User: The target is a bacterial GIY-YIG domain-containing protein: MTRDAYVYLMADTHNTVLYIGVTNDLLRRVAEHKLGLQRGFTQRYRCTKLVYFEAGDSITAAIEREKQWKTWRRSWKDDLVASINPTWQDLAPGIGLTTAVLASAGRSRRSPG

The starting minibinder is: QYISSPERKRWFLGQAEVYGQFIEKIAATGKHPEEVERFFELYARLESKIRAGGDIKKKDSIGLWRIAPQLLAAQ

Backbone model:
């Protein structure tokens, strides 16, 4: 079954701040966070580690899951992350966002000259 | 801890499937062959148990989720 949408958690280096996001293109969205191309929370707090994600059947389902997570205590989100990522490692390389891919994406976003 | 509702079983298997799709790409690189083999072995056991109507216990998932994020992070 093809997955249409993702709900995900980004963390800063110290796992202090969590960002909740929804997207139909996880790889591009995580790259934008890492490159600082999204103004706002993740740029301000440097949430560049992808620590958890779920695939939803639709963007509507992902948005409802996001709303659910926004009502949760932080400790419940911590438990969710730890259930599949107890060492809070950055999962971005495994979805295809390697250092080389990220470097290439950064060059494509720069202005000519 | 047990996962017994059909909805929670579907969610759990679906997440394992999603991570498995990325791990298949890792398998194609030839890297981490023992961990890749172990992940899919555990996934197949989990899938078989769920299709037989079984509940998911902590022991059924712990090895799978120890391996999967380490494989993804190592890329």
């Amino acid at each position: 079954m093809t997955r249409d949408a993702y709900v995900y958690l980004m963390a800063d280096t110290h796992n202090t701040v969590l960002y909740i996001g929804v997207t139909n293109d996880l790889l591009r969205r995580v790259a934008e966070h890492k490159l600082g191309l999204q103004r706002g929370f993740t740029q301000r707090y440097r949430c560049t580690k992808l620590v958890y994600f779920e695939a939803g059947d639709s963007i509507t389902a992902a948005i409802e899951r996001e709303k659910q997570w926004k009502t949760w205590r932080r400790s419940w989100k911590d438990d969710l992350v730890a259930s599949i990522n107890p060492t809070w490692q950055d999962l971005a390389p495994g979805i295809g966002l390697t250092t080389a891919v990220l470097a290439s994406a950064g060059r494509s976003r720069r202005s000519p000259g | 801890q047990y996962i017994s509702s059909p909805e929670r079983k579907r969610w759990f298997l679906g997440q394992a499937e999603v991570y498995g799709q990325f791990i298949e790409k890792i398998a194609a690189t030839g890297k981490h062959p023992e961990e890749v083999e172990r992940f899919f072995e555990l996934y197949a056991r989990l899938e078989s148990k769920i299709r037989a109507g079984g509940d998911i216990k902590k022991k059924d998932s712990i090895g799978l989720w120890r391996i999967a994020p380490q494989l993804l992070a190592a890329q």

Advisor: All structures and changes in binding described here are predictions, not measurements.

User: What does replacing the binder's Phe22 with Ala do?

Advisor: It is predicted to be harmful, so the start remains the incumbent. Neither version docks reliably, so contacts cannot explain this result in helix 1.

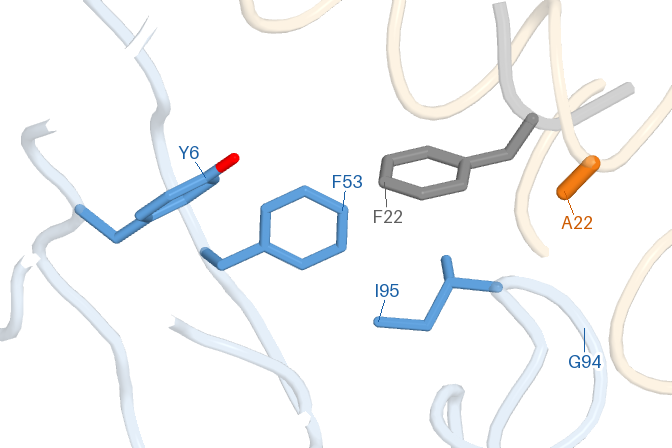
Phe22 to Ala, with the old side chain gray, the new one orange, and target residues including Phe53 and Ile95 blue. Dashes in these pictures mark polar contacts in a single prediction; the text goes by what most predictions agree on, which may be fewer bonds.

User: What about Pro69 to Tyr, in helix 3?

Advisor: The modelled interaction gets much stronger, and this becomes the incumbent. The binder now docks convincingly, with Tyr69 against the target's Tyr52, Ile84, Asn85 and Leu91 and hydrogen-bonded to the backbone of target Phe53. The ring probably fills a largely hydrophobic pocket, and removing proline may also steady the helix.

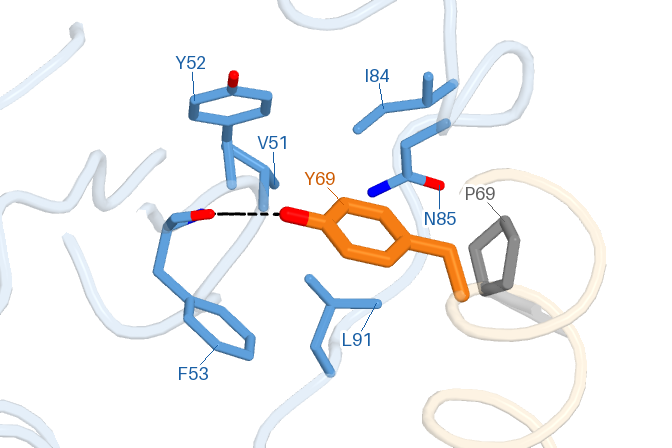
Pro69 to Tyr, among target Tyr52, Phe53, Ile84 and Leu91.

User: And Tyr69 to Leu?

Advisor: The calculation strongly disfavors it, and Tyr69 stays. No dependable binding mode remains. Leucine is hydrophobic, but presumably too short to span the pocket, and it has no hydroxyl for the target's backbone.

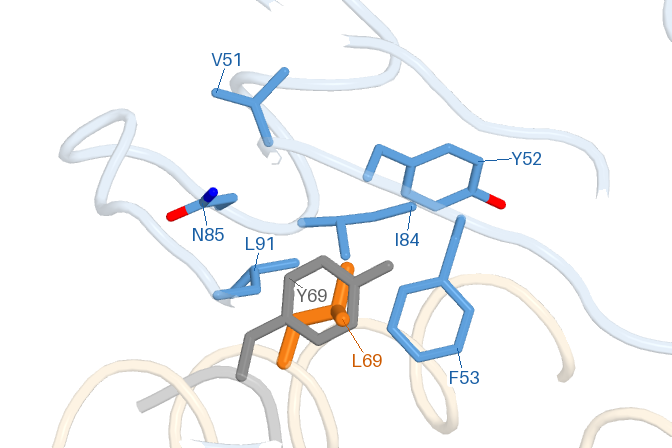
Tyr69 to Leu, with target Tyr52, Phe53, Ile84 and Leu91.

User: How does Gln21 to Ile fare, in helix 1?

Advisor: This step is predicted to be very damaging and is dropped. Gln21 rests against target Met1, whereas isoleucine finds no lasting partner. The binder's Leu72 also loses target Leu91, suggesting a wider disturbance.

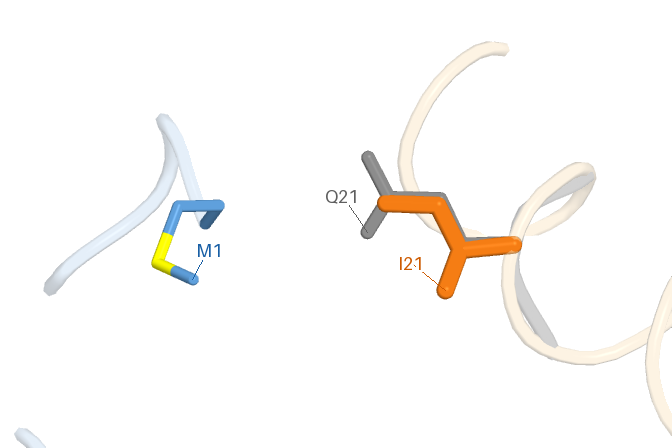
Gln21 to Ile, beside target Met1.

User: What happens with Gln15 to Ile, in the same helix?

Advisor: The modelled interaction gets much weaker, so Gln15 is kept. Glutamine touches target Ala55 and hydrogen-bonds to its backbone. An isoleucine side chain cannot make that bond, which may be why docking becomes uncertain.

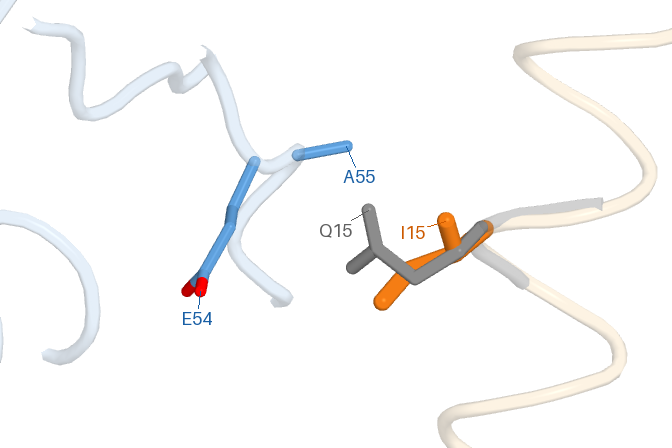
Gln15 to Ile, overlaid on the earlier design's pose, near target Glu54 and Ala55.

User: And Tyr19 to Trp, one turn along?

Advisor: It is predicted to be very harmful, and the incumbent stands. Tyr19 lies against target Phe53 and hydrogen-bonds to its backbone. With tryptophan the binder has no reliable placement, perhaps because the larger ring does not fit.

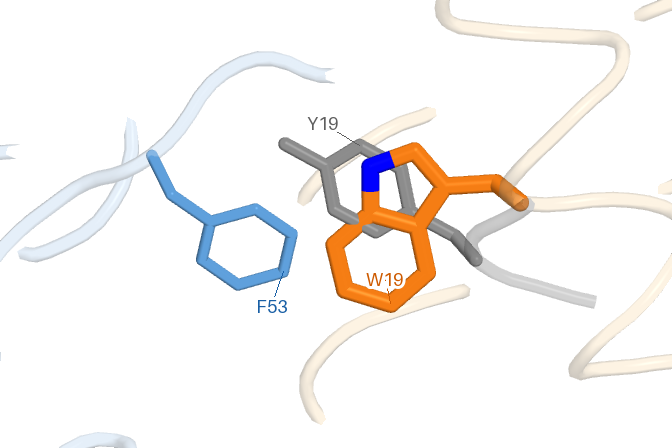
Tyr19 to Trp, beside target Phe53.

User: What does Trp65 to Leu do, in helix 3?

Advisor: This replacement is strongly disfavored by the calculation and set aside. Both residues touch target Ile84, but the binder's Gln15 loses its bond to target Ala55, and binder Leu72 loses target Leu91. New contacts from binder Trp11 to target Glu54 and Gly56 apparently fail to compensate.

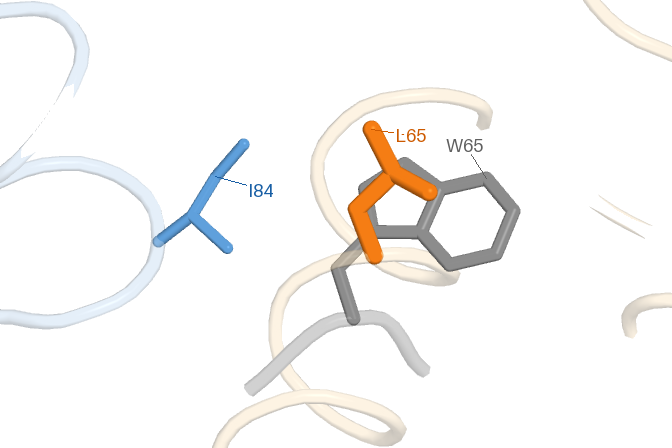
Trp65 to Leu, next to target Ile84.

User: How about Ile62 to Glu, also in helix 3?

Advisor: It is predicted to be tolerated, without a gain, so Ile62 stays. Isoleucine only grazes the target's Ser83 and Ile84, while glutamate rests on Ile84. Accepting a charge suggests a partly exposed position.

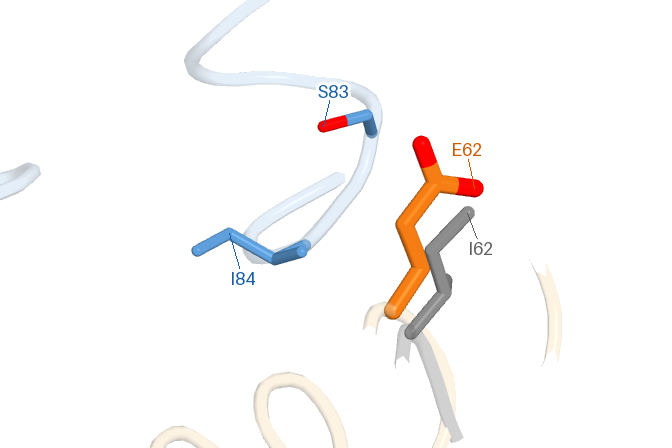
Ile62 to Glu, near target Ser83 and Ile84.

User: What comes of Gly14 to Lys, in helix 1?

Advisor: The step is predicted to be advantageous, and Lys14 joins Tyr69 in the incumbent. Glycine merely brushes target Arg3, whereas lysine forms a salt bridge with target Asp4. That charge pairing seems to outweigh the lost contact between binder Val18 and target Arg3.

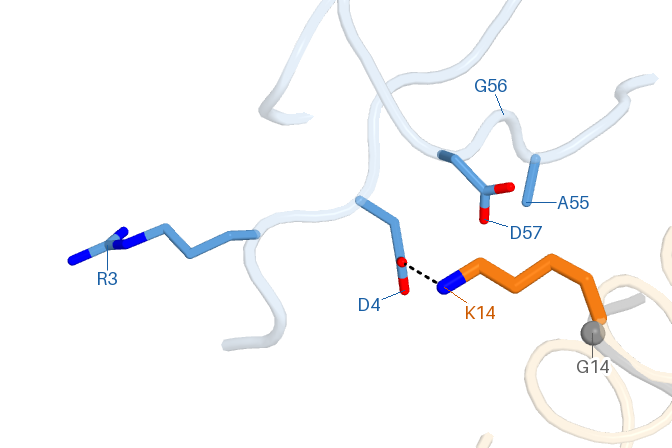
Gly14 to Lys, with target Arg3, Asp4, Gly56 and Asp57.

User: And Tyr19 to Phe?

Advisor: The modelled interaction is essentially unchanged, and Tyr19 remains. Phenylalanine keeps the packing against target Phe53 without the backbone hydrogen bond, so the ring appears to matter more than the hydroxyl.

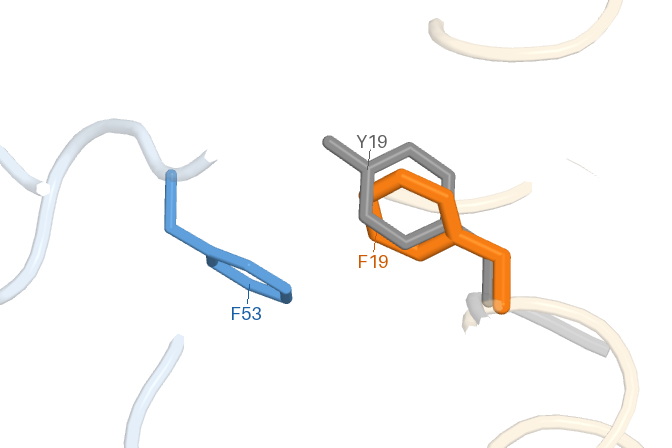
Tyr19 to Phe, beside target Phe53.

User: What about Gln21 to Thr?

Advisor: It is predicted to be harmless, though it is not adopted. In this incumbent Gln21 only skims target Asp4, and threonine makes no persistent contact. Lost contact alone therefore seems a poor explanation for isoleucine's earlier penalty, although that replacement was made before Lys14 arrived.

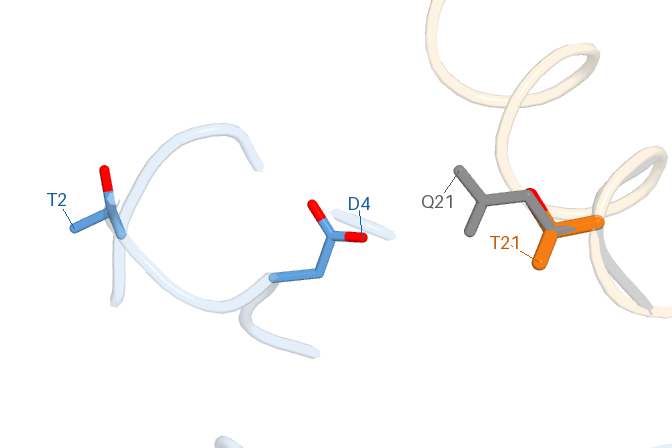
Gln21 to Thr, near target Thr2 and Asp4.

User: How does Trp65 to Arg turn out?

Advisor: The calculation favors it, and Arg65 enters the incumbent. Arginine keeps the contact with target Ile84 and adds a hydrogen bond to target Tyr52, plausibly because it combines a long stem with a polar tip. Target Phe53 gains packing from binder Tyr69 but loses its backbone bond with binder Tyr19.

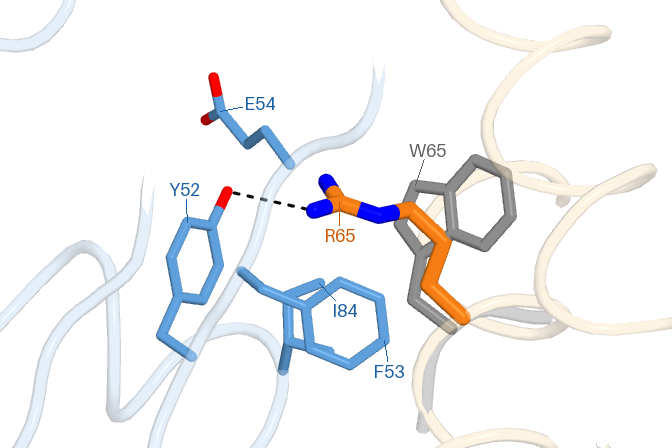
Trp65 to Arg, with target Tyr52, Phe53 and Ile84.

User: And Ile62 to Leu?

Advisor: Predicted binding hardly moves, so the incumbent holds. Ile62 now sits against target Ile84, while leucine makes only glancing contact with it and target Ser83. Close packing here seems dispensable.

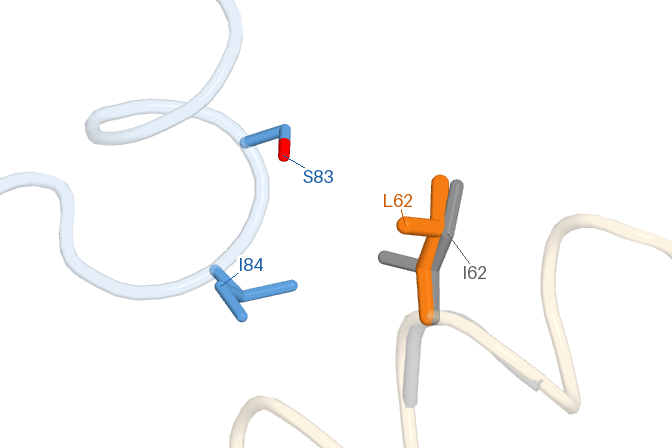
Ile62 to Leu, near target Ser83 and Ile84.

User: What about Ile62 to Val?

Advisor: This is predicted to be tolerated, with no advantage over keeping Ile62. Valine is one carbon smaller but still reaches target Ile84.

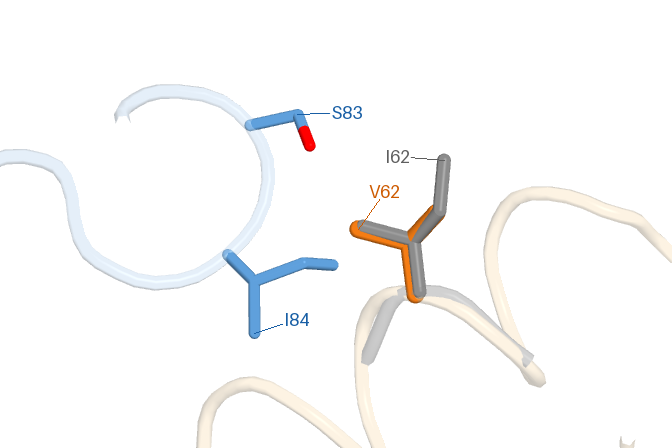
Ile62 to Val, beside target Ser83 and Ile84.

User: What does Arg65 to Phe do?

Advisor: The modelled interaction stays about level, and Arg65 is retained. Phenylalanine touches target Ile84 but gives up the bond to target Tyr52. Binder Lys14 and Tyr69 lose packing against target Gly56 and Phe53, respectively. In return, binder Gln15 meets target Glu54 and binder Tyr19 regains its backbone bond, so the changes may cancel.

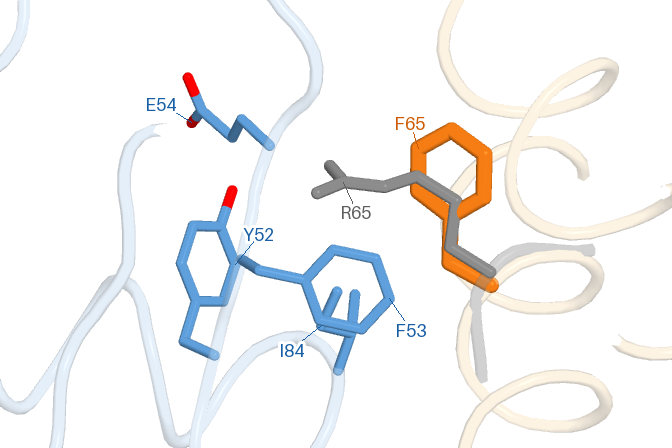
Arg65 to Phe, with target Tyr52, Phe53, Glu54 and Ile84.

User: How about Arg8 to Met, in helix 1?

Advisor: The replacement is predicted to be harmless and is not carried forward. Neither side chain has a consistent partner on the target, which probably explains the indifference.

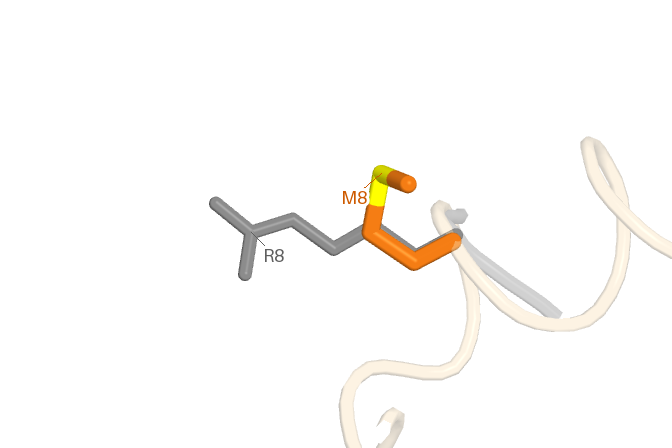
Arg8 to Met, with no target residue close enough to draw.

User: And Leu72 to Glu, in helix 3?

Advisor: The modelled interaction gets far weaker, so Leu72 stays. Leucine nestles against the target's Phe53, Leu91 and Gly94, with a hydrogen bond between its backbone and that of Gly94. Glutamate leaves no trustworthy docking, probably because burying a charge in this hydrophobic patch is costly.

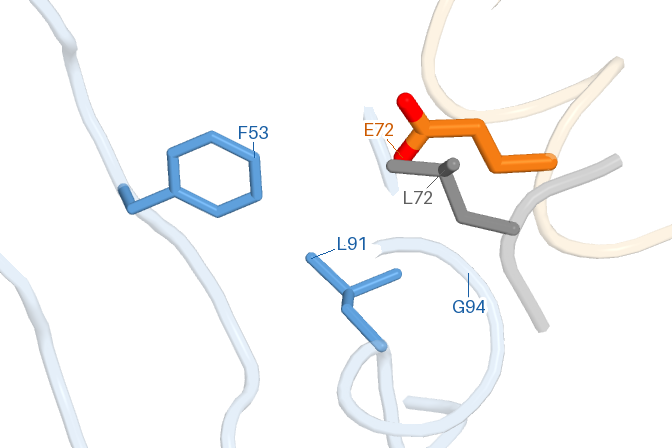
Leu72 to Glu, among target Phe53, Leu91 and Gly94.

User: What happens with Phe22 to Tyr?

Advisor: The calculation shows no real preference, and Phe22 is kept. Both rings lie against the target's Phe53 and Ile95. Together with alanine's penalty in the starting design, this suggests that a large side chain is useful here.

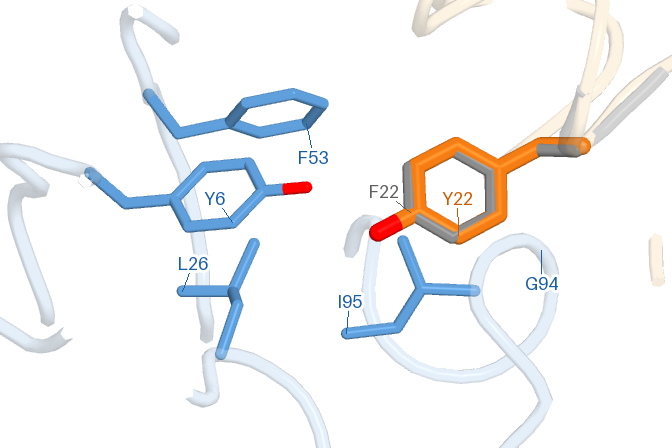
Phe22 to Tyr, with target Tyr6, Phe53 and Ile95.

User: Which design comes out best overall?

Advisor: The one combining Pro69 to Tyr, Gly14 to Lys and Trp65 to Arg, which is predicted to bind far better than the start: QYISSPERKRWFLKQAEVYGQFIEKIAATGKHPEEVERFFELYARLESKIRAGGDIKKKDSIGLRRIAYQLLAAQ

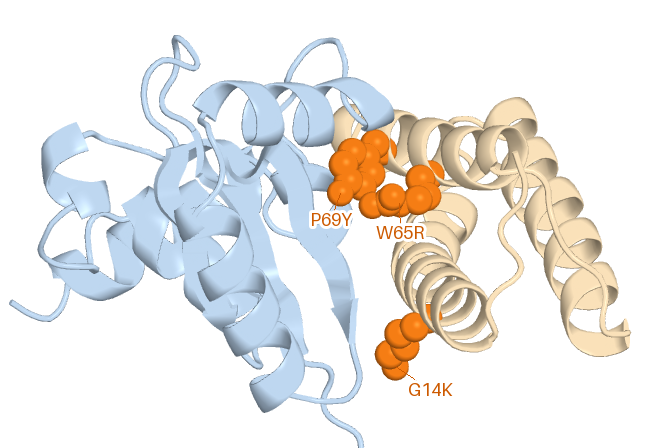
The final complex, with the target pale blue, the binder pale orange and side chains that differ from the start as orange spheres.

User: What does this target want from a binder?

Advisor: The predictions favor two helices covering the hydrophobic surface around the target's Tyr52, Phe53, Ile84, Leu91 and Ile95. On binder helix 3, they favor tyrosine at 69 for packing and a bond to the target's backbone, and leucine at 72 for the nonpolar patch. At 65, arginine or phenylalanine serves about equally well.

On binder helix 1, they favor glutamine at 15 to bond with the backbone of target Ala55, and lysine at 14, which in the final model pairs with target Asp4 and Asp57. Binder positions 19 and 22 suit phenylalanine or tyrosine, while 8 and 62 accept the replacements tried.

In the binder, the calculations argue against proline or leucine at 69, glutamate at 72, leucine at 65, isoleucine at 15 or 21, tryptophan at 19 and, with less structural support, alanine at 22.